The site on the inaD-like protein posed a mixed chemical problem. Nonpolar side chains lay between a strand and a helix, beside exposed backbone groups and positively charged residues, and a further hydrophobic surface spread over neighbouring strands and loops. A binder had to cover the greasy parts while supplying partners for the polar groups it buried. All structures and effects on binding described here were computed, and none was measured.

Target sequence: MGPRTVEIIREPSDALGISIAGGKGSPLGDIPIFIAMIQASGVAARTQKLKVGDRIVSINGQPLDGLSHADVVNLLKNAYGRIILQVP

Starting antibody Fv: VH: QVHLVQSGAEVKKPGASVKVSCKASGYSSTKGDLHWVRQAPGQRLEWMGWIHTLVGKTRYSQKFQDRVTITRDTSASTAYMELSSLRSEDTAVYYCALEIELVDDELYIIWGQGTMVTVSS VL: DIVMTQSPDSLAVSLGERATINCKSSQNLFNKYDGKHELAWYQQKPGQPPKLLFYWASNRASGVPDRFSGSGSGTDFTLTISSLQAEDVAVYYCHQMLHYPYTFGGGTKVEIK

Structure prediction before any mutation:
């Protein structure tokens, strides 16, 4: 499986409906960011292109290496419109 | 949604071991920190440890570290807590609780129904 | 270990009146990595598992009535029931998830006066 790009369209009232694990300050320690849960009602699930265990390496061109868990949560929480995820 | 169903009540003698199961049902891709918490009669809740159900990493309360083992079977969506060298003060209701933090600033904690473990001579 | 101290141990309140429960931690519960206080409130009725009321001190869990509110920061936290209802009779616990072992308060039993 080569790297892939996943596009999510998120309106202001939409929830992404994912949880992530990893990154600095997480209970798991400083490990790569990955998707831990996908809620069926969220827009991430509607893509049908994401699964639990997928590692996310960038969000809208922003690399995630070196960011804290909270930084990545904030990037995702505040991302609206066309959201582009890079998944290895 | 996600439900946690625990194994049935146990009666044990001092010195024995008990293994309590916690099965997740509902949406099958749910992973997170699954905690084990116990409550002796009339006492406060007491955290024992957790396992990340996807990764398998564990953390234990130092109080229980030499007697507790938390494991999971990913294919069965089930976690286990085994407590060895049981004593009468281990008599308690044992709960599993799955913690899920969504990036949408929502936190869910889903509790199993509890498993009564009675240790008596 | 972080010691969680609740006060009062028990509280009798008339229906429709205000109930106030305090929780004090022996250490600051602020998580510098996410900017949140790692403090939760639970309601527990006899024979039932705990029910989450608030997380991150003031964030309302799904399905929790508006009469409940959580507040506080640092080491001092408060759960308030603005107008006590019969179904609110329970034991309430605060819980910290900042440092291992994750500890609970001793509980506050709320009764109808």
């Amino acid at each position: 499986m080569g790297p892939r790009t996943v596009e999510i369209i998120r309106e202001p009232s939409d929830a992404l409906g994912i949880s992530i694990a990893g990154g600095k300050g997480s209970p798991l320690g400083d490990i790569p960011i990955f998707i831990a849960m996908i809620q069926a009602s969220g827009v991430a699930a509607r893509t049908q292109k994401l699964k639990v265990g997928d590692r996310i390496v960038s969000i809208n061109g922003q690399p995630l290496d070196g960011l804290s868990h909270a930084d990545v949560v904030n990037l995702l929480k505040n991302a609206y419109g066309r959201i582009i995820l890079q998944v290895p | 949604q996600v439900h946690l169903v625990q194994s049935g009540a146990e009666v044990k003698k001092p010195g024995a071991s008990v293994k309590v199961s916690c099965k997740a049902s509902g949406y099958s891709s749910t992973k997170g920190d699954l905690h084990w918490v116990r409550q002796a009669p009339g006492q406060r809740l007491e955290w024992m440890g957790w396992i990340h159900t996807l990764v398998g990493k564990t953390r234990y309360s130092q109080k229980f570290q030499d007697r507790v083992t938390i494991t999971r079977d990913t294919s069965a969506s089930t976690a286990y807590m085994e407590l060895s060298s049981l004593r009468s003060e281990d008599t308690a209701v044992y709960y599993c609780a799955l913690e899920i933090e969504l990036v949408d600033d929502e936190l869910y904690i889903i509790w199993g129904q509890g498993t009564m473990v009675t240790v008596s001579s | 270990d972080i010691v969680m101290t609740q006060s009062p141990d028990s509280l009798a309140v008339s229906l429709g009146e205000r109930a106030t429960i305090n929780c004090k931690s022996s250490q600051n519960l602020f998580n510098k990595y996410d900017g949140k206080h790692e403090l939760a409130w639970y309601q527990q009725k006899p024979g039932q598992p705990p029910k989450l009321l608030f997380y991150w001190a003031s964030n309302r869990a799904s399905g929790v009535p508006d009469r409940f509110s959580g507040s506080g920061s640092g080491t001092d936290f408060t759960l308030t029931i603005s107008s006590l209802q019969a179904e609110d009779v329970a034991v309430y616990y605060c819980h910290q998830m900042l440092h291992y072992p994750y500890t609970f308060g001793g509980g506050t039993k709320v009764e109808i006066k």

Residues are numbered sequentially along each chain, without an antibody numbering scheme. In the starting model, CDR-H3 lay along the target strand from I18 to I20, CDR-H1 sat near target A36 and M37, and CDR-H2 covered target L28 and F34.

## Heavy-chain H52W

In the heavy-chain H52W variant, the predicted interaction with the target was greatly weakened. The CDR-H2 histidine had rested against target L28 and F34, whereas with tryptophan the binder could not be placed reliably. Those nonpolar neighbours might suit an aromatic ring, but there was probably too little room for a larger one.

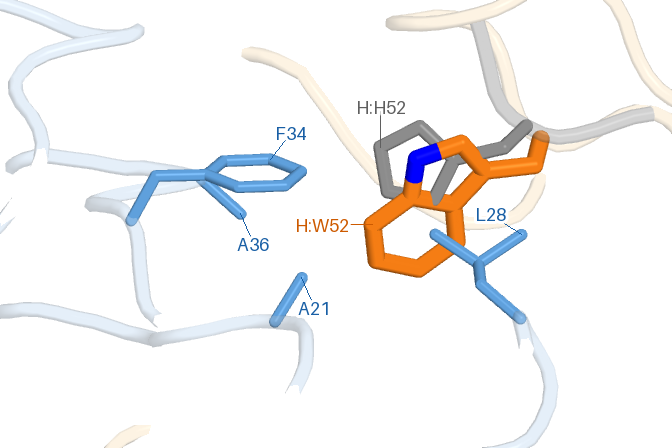
Heavy-chain H52W is shown with the old side chain in gray, the new one in orange, and target A21, L28, F34 and A36 in blue. Throughout, dashed lines are the polar contacts of just the one model drawn; the text follows the consensus of the predictions, so the two can differ.

## Heavy-chain E101P

Heavy-chain E101P was a large downgrade to predicted binding. This CDR-H3 glutamate had only grazed target I18, S19, I20 and H69, yet the variant gave no dependable complex. Proline removes both the charge and the backbone NH and restricts the chain, so it may have disturbed the loop's fit along the target strand.

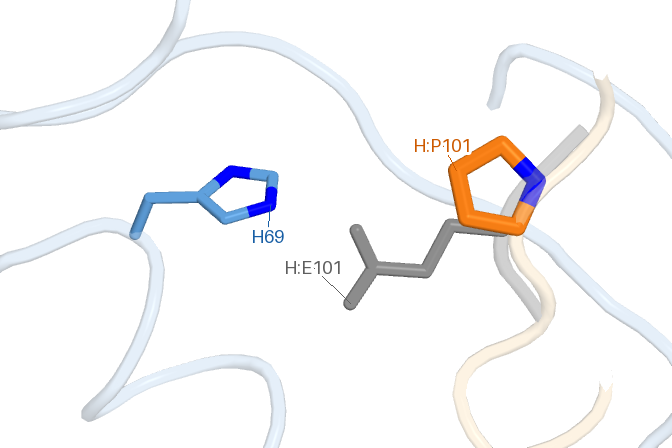
Heavy-chain E101P is shown beside target H69.

## Heavy-chain E101M and Y108S

After heavy-chain E101M and Y108S, the computed affinity was far lower. The glutamate had lightly touched the target strand and H69, and the tyrosine, also in CDR-H3, had brushed target Q39. The variant's binding geometry was uncertain. Such faint contacts hardly explained the loss, and neither substitution could be blamed alone.

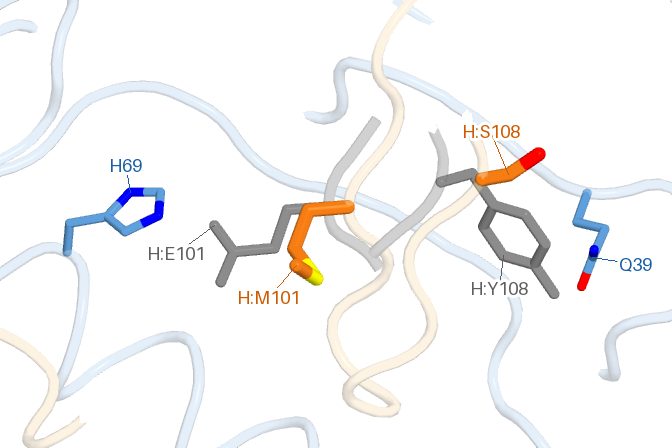
Heavy-chain E101M and Y108S are shown with target Q39 and H69.

## Heavy-chain V103W

With heavy-chain V103W in place, the binder was predicted to fall far short of the running best. The CDR-H3 valine had nestled among target L16, I18, I20, V73 and L76, its backbone hydrogen bonded to that of target I18. No reliable complex emerged with tryptophan, which suggested that this aliphatic pocket could take a compact branched side chain but not a broad ring.

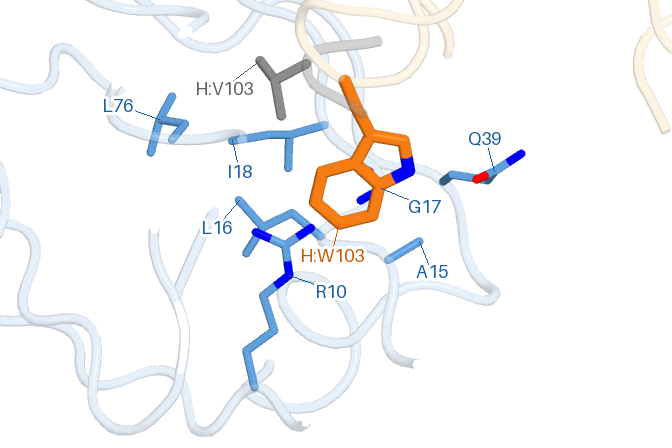
Heavy-chain V103W is laid onto the earlier design's pose, near target R10, L16, I18 and L76.

## Heavy-chain Y27D and L54V

Once heavy-chain Y27D and L54V were in the sequence, the expected affinity was about unchanged. In CDR-H1, aspartate only skimmed target A40, where tyrosine had packed. In CDR-H2, valine kept leucine's nonpolar contacts with target F34 and V52. The backbone hydrogen bond from heavy-chain K31 to target A36 disappeared without evident net cost. The starting design remained the running best.

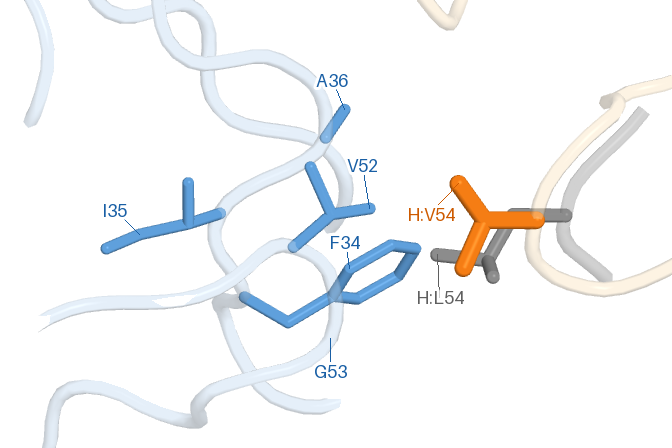
Heavy-chain L54V is shown with target F34, A36 and V52.

## Heavy-chain K31G

The prediction placed heavy-chain K31G far above the running best. Glycine gave up the CDR-H1 lysine's packing against target V52 but kept the backbone hydrogen bond with target A36. Heavy-chain L54 traded target F34 for A36, and heavy-chain E101 gained a backbone hydrogen bond to target S19. Removing a long, charged side chain may have let the loops settle better against the target strands. K31G was carried forward.

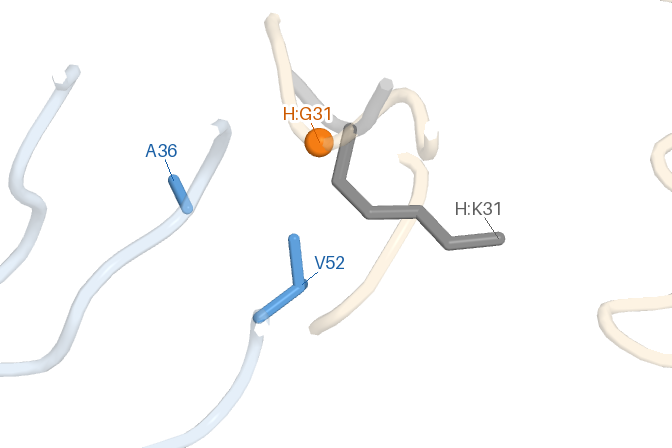
Heavy-chain K31G is shown with target A36 and V52.

## Heavy-chain G31L and D104K

In the variant with heavy-chain G31L and D104K, the modelled interaction was much weaker. The glycine had bonded to the backbone of target A36. The CDR-H3 aspartate had formed a salt bridge with target R10, packed against A15 and L16, and hydrogen bonded to the backbone of L16 and G17 in that target loop. The variant had no trustworthy placement. Lysine facing arginine and renewed bulk in CDR-H1 were both plausible causes.

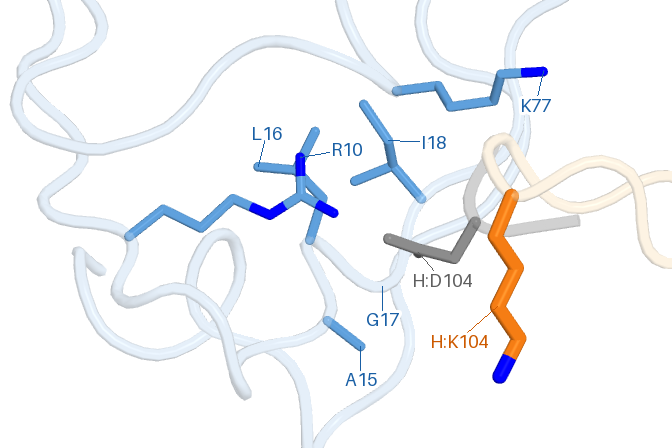
Heavy-chain D104K is shown with target R10, A15, L16 and G17.

## Heavy-chain E99Q and L102F

Heavy-chain E99Q with L102F was roughly neutral for predicted binding and was not kept. Within CDR-H3, position 99 had no lasting target contact before or after. Leucine had lain against target I18 and S19, and phenylalanine also reached target G17, M37 and Q39, while heavy-chain T30 gained contact with target M37. There was apparently room for a ring, though the wider coverage brought no clear benefit.

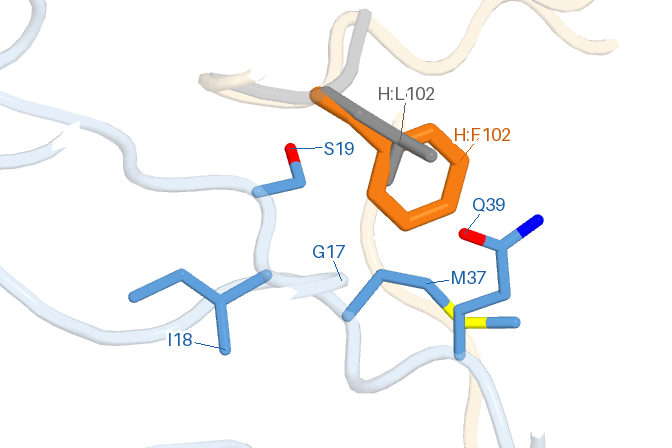
Heavy-chain L102F is shown with target G17, I18, S19, M37 and Q39.

## Heavy-chain H52T and D104L

After heavy-chain H52T and D104L, predicted affinity dropped sharply, and the model found no convincing complex. Threonine replaced the ring that had met target L28. Leucine, though similar to aspartate in shape, could not supply its salt bridge to target R10 or its side-chain hydrogen bonds. Either change could have been responsible.

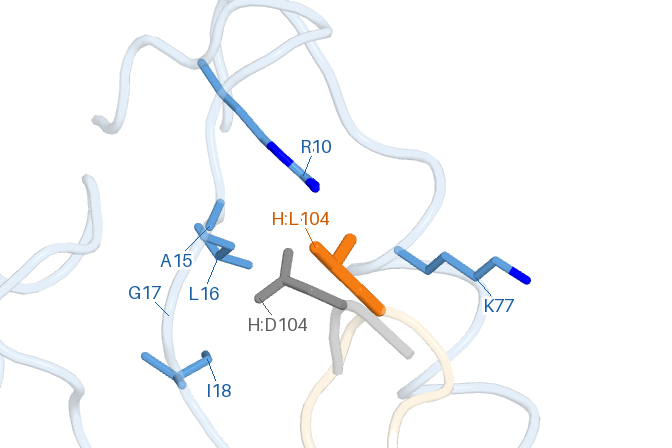
Heavy-chain D104L is shown with target R10, A15, L16 and G17.

## Heavy-chain L102W

With heavy-chain L102W in place, the binder about matched the running best in predicted binding. Tryptophan retained leucine's contacts with target I18 and S19 and spread over target G17, M37, I38 and Q39. Heavy-chain E101 gained a hydrogen bond to target H69, but heavy-chain Y108 lost one to target Q39, and heavy-chain L54 shifted from target A36 back to F34. Gains and losses may have cancelled, and the running best stayed as it was.

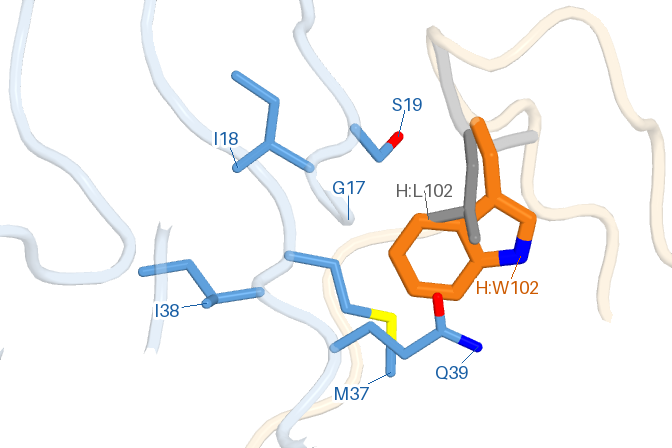
Heavy-chain L102W is shown with target G17, I18, S19, M37, I38 and Q39.

## Heavy-chain S28I and L102M

Once heavy-chain S28I and L102M were introduced, the expected affinity hardly moved. Neither residue at CDR-H1 position 28 engaged the target steadily. The flexible methionine added target G17 and Q39 to leucine's contacts, while heavy-chain V103 lost touch with target V73. Heavy-chain position 102 again appeared tolerant of nonpolar shapes, but neither substitution was kept.

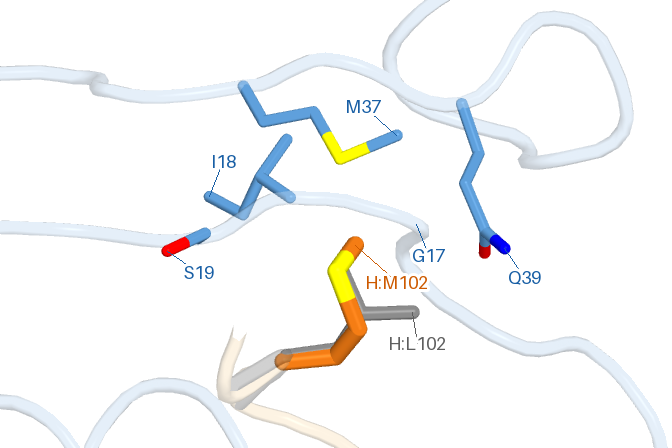
Heavy-chain L102M is shown with target G17, I18, S19, M37 and Q39.

## Heavy-chain V103Y

The calculation put heavy-chain V103Y far below the running best. Valine's fit among target L16, I18, I20, V73 and L76 gave way to an ill-defined complex. Tyrosine, like tryptophan before it, was probably too bulky for the pocket.

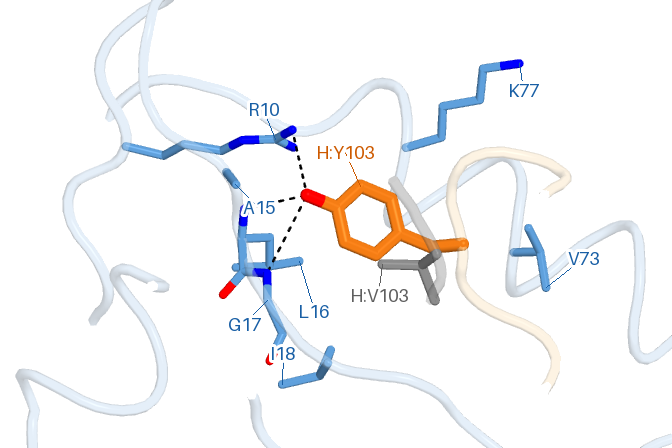
Heavy-chain V103Y is shown with target R10, L16, I18, V73 and K77.

## Heavy-chain L102W and light-chain K32S

In the variant combining heavy-chain L102W and light-chain K32S, the predicted interaction was strengthened. Tryptophan again extended leucine's reach to target G17, M37, I38 and Q39. Heavy-chain T30 gained packing with target M37, and light-chain Y33 with target G25.

Because L102W alone had been neutral, the difference pointed to K32S, at least in the tryptophan's presence. Neither lysine nor serine at this CDR-L1 position held a target contact, so any effect was probably indirect. Both substitutions were carried forward.

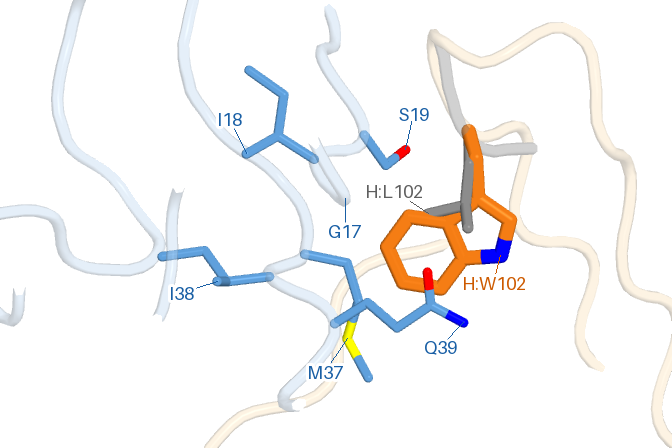
Heavy-chain L102W is shown against target G17, I18, S19, M37, I38 and Q39.

## Light-chain D34Y

Light-chain D34Y was essentially neutral for modelled binding. The CDR-L1 aspartate had just reached target A70, whereas tyrosine lay against both H69 and A70 of the target. The ring covered more surface without a clear advantage and was not retained.

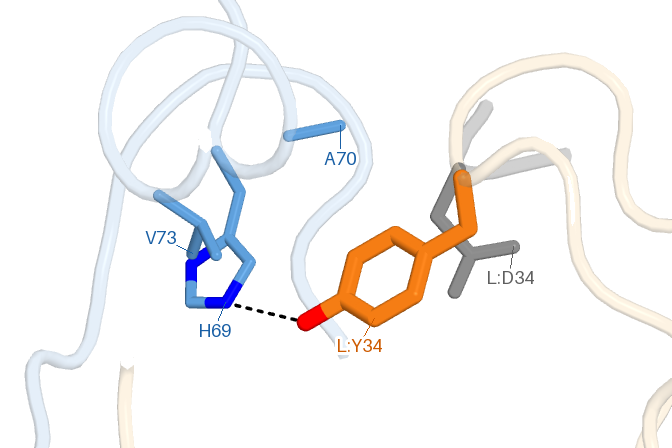
Light-chain D34Y is shown with target H69, A70 and V73.

## Heavy-chain H52W and D104Y

After heavy-chain H52W and D104Y, the computed affinity was much lower. The histidine against target L28 and the aspartate paired with target R10 had both become larger aromatics, and no reliable bound arrangement remained. H52W had already caused a large loss alone, so this variant said little about D104Y itself.

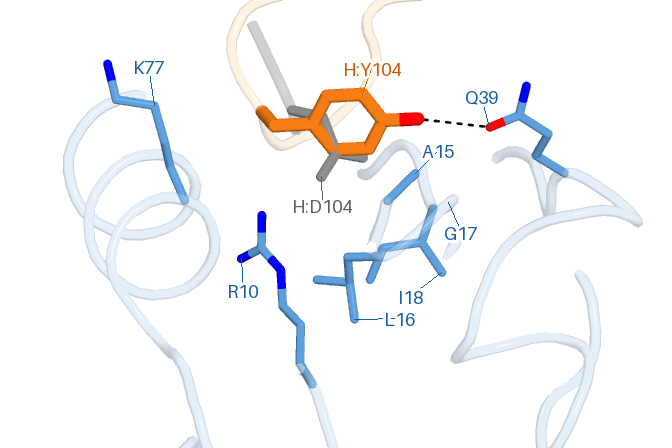
Heavy-chain D104Y is shown with target R10, A15, L16 and G17.

## Heavy-chain T30Y

With heavy-chain T30Y in place, the binder was predicted to perform much like the running best. Threonine and tyrosine both leaned on target M37, so the larger CDR-H1 side chain seemed to fit without finding another partner. Threonine stayed.

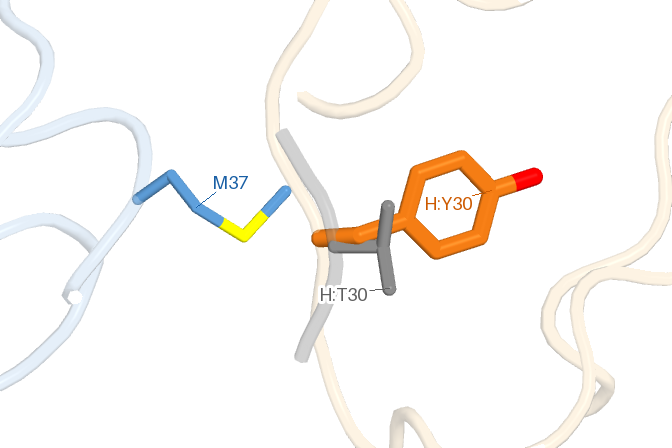
Heavy-chain T30Y is shown beside target M37.

## Heavy-chain K57L and I100Y

Once heavy-chain K57L and I100Y were in the sequence, the expected affinity was far lower. In CDR-H2, leucine still met target L28 but lacked lysine's hydrogen bonds to the backbone of target P27 and L28. In CDR-H3, tyrosine kept isoleucine's contact with target M37.

Elsewhere, packing was gained at target F34 and K24, but heavy-chain S29 and V103 lost contact with target V52 and V73 respectively, and heavy-chain Y108 lost its hydrogen bond to target Q39. The missing amine, a shift caused by the larger ring, or both could have accounted for the drop.

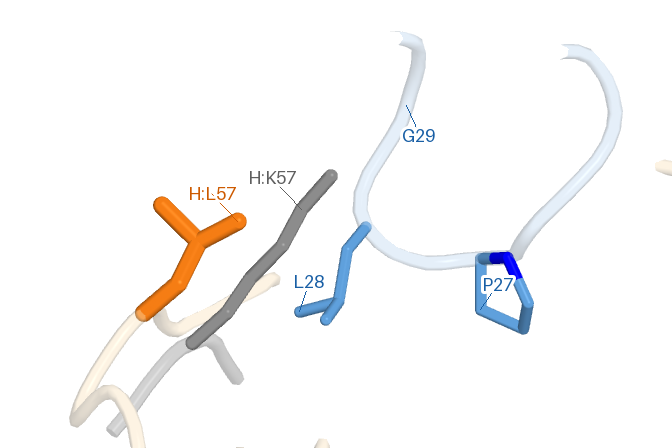
Heavy-chain K57L is shown with target P27, L28 and G29.

## Light-chain Y33N

The prediction placed light-chain Y33N above the running best, and it was kept. The CDR-L1 tyrosine had rested on target G25, while the smaller, polar asparagine only grazed target A70. Heavy-chain K57 lost its hydrogen bond to the backbone of target L28, and heavy-chain V103 lost contact with target V73. These changes did not explain the improvement.

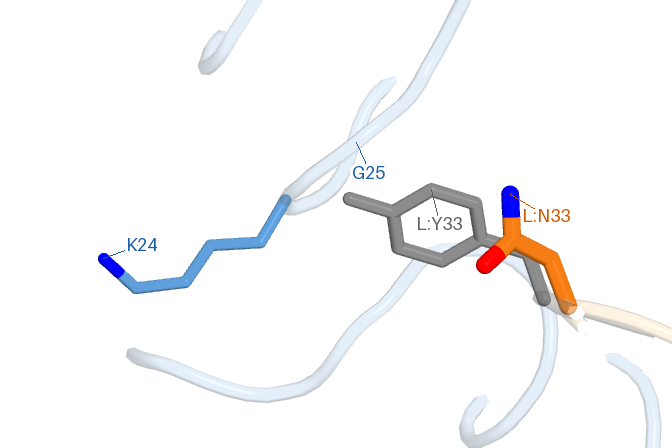
Light-chain Y33N is shown with target K24 and G25.

## The resulting design

The best design overall carried heavy-chain K31G and L102W with light-chain K32S and Y33N. Its interface was confidently modelled, and its predicted binding was far better than that of the start.

Final sequence: VH: QVHLVQSGAEVKKPGASVKVSCKASGYSSTGGDLHWVRQAPGQRLEWMGWIHTLVGKTRYSQKFQDRVTITRDTSASTAYMELSSLRSEDTAVYYCALEIEWVDDELYIIWGQGTMVTVSS VL: DIVMTQSPDSLAVSLGERATINCKSSQNLFNSNDGKHELAWYQQKPGQPPKLLFYWASNRASGVPDRFSGSGSGTDFTLTISSLQAEDVAVYYCHQMLHYPYTFGGGTKVEIK

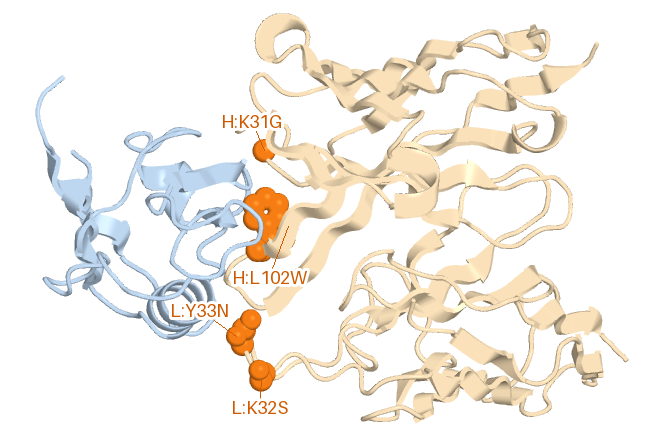
The whole final complex is shown with the target in pale blue, the binder in pale orange, and side chains that differ from the start as orange spheres.

## What the target wanted

The predictions favored a CDR-H3 bonded along the target strand, with a compact nonpolar side chain at heavy-chain 103 among target L16, I18, I20 and L76. Acidic heavy-chain D104 and D105 paired with target R10 and K77, although the former was never changed alone and the latter was never varied. Heavy-chain 102 accepted several large nonpolar residues, but extra coverage was not enough for a gain.

Around that core, the predictions favored glycine at heavy-chain 31 against the backbone of target A36, histidine at heavy-chain 52 beside target L28, and small, neutral polar residues at light-chain 32 and 33. Nonpolar heavy-chain W50, L54, V55 and I100 covered the surface around target L28, F34 and M37.

The predictions argued against large aromatics at heavy-chain 103, tryptophan at heavy-chain 52 and proline at heavy-chain 101. Less certainly, since the evidence came from paired substitutions, they also discouraged removing the acid at heavy-chain 104 and replacing heavy-chain K57 or I100.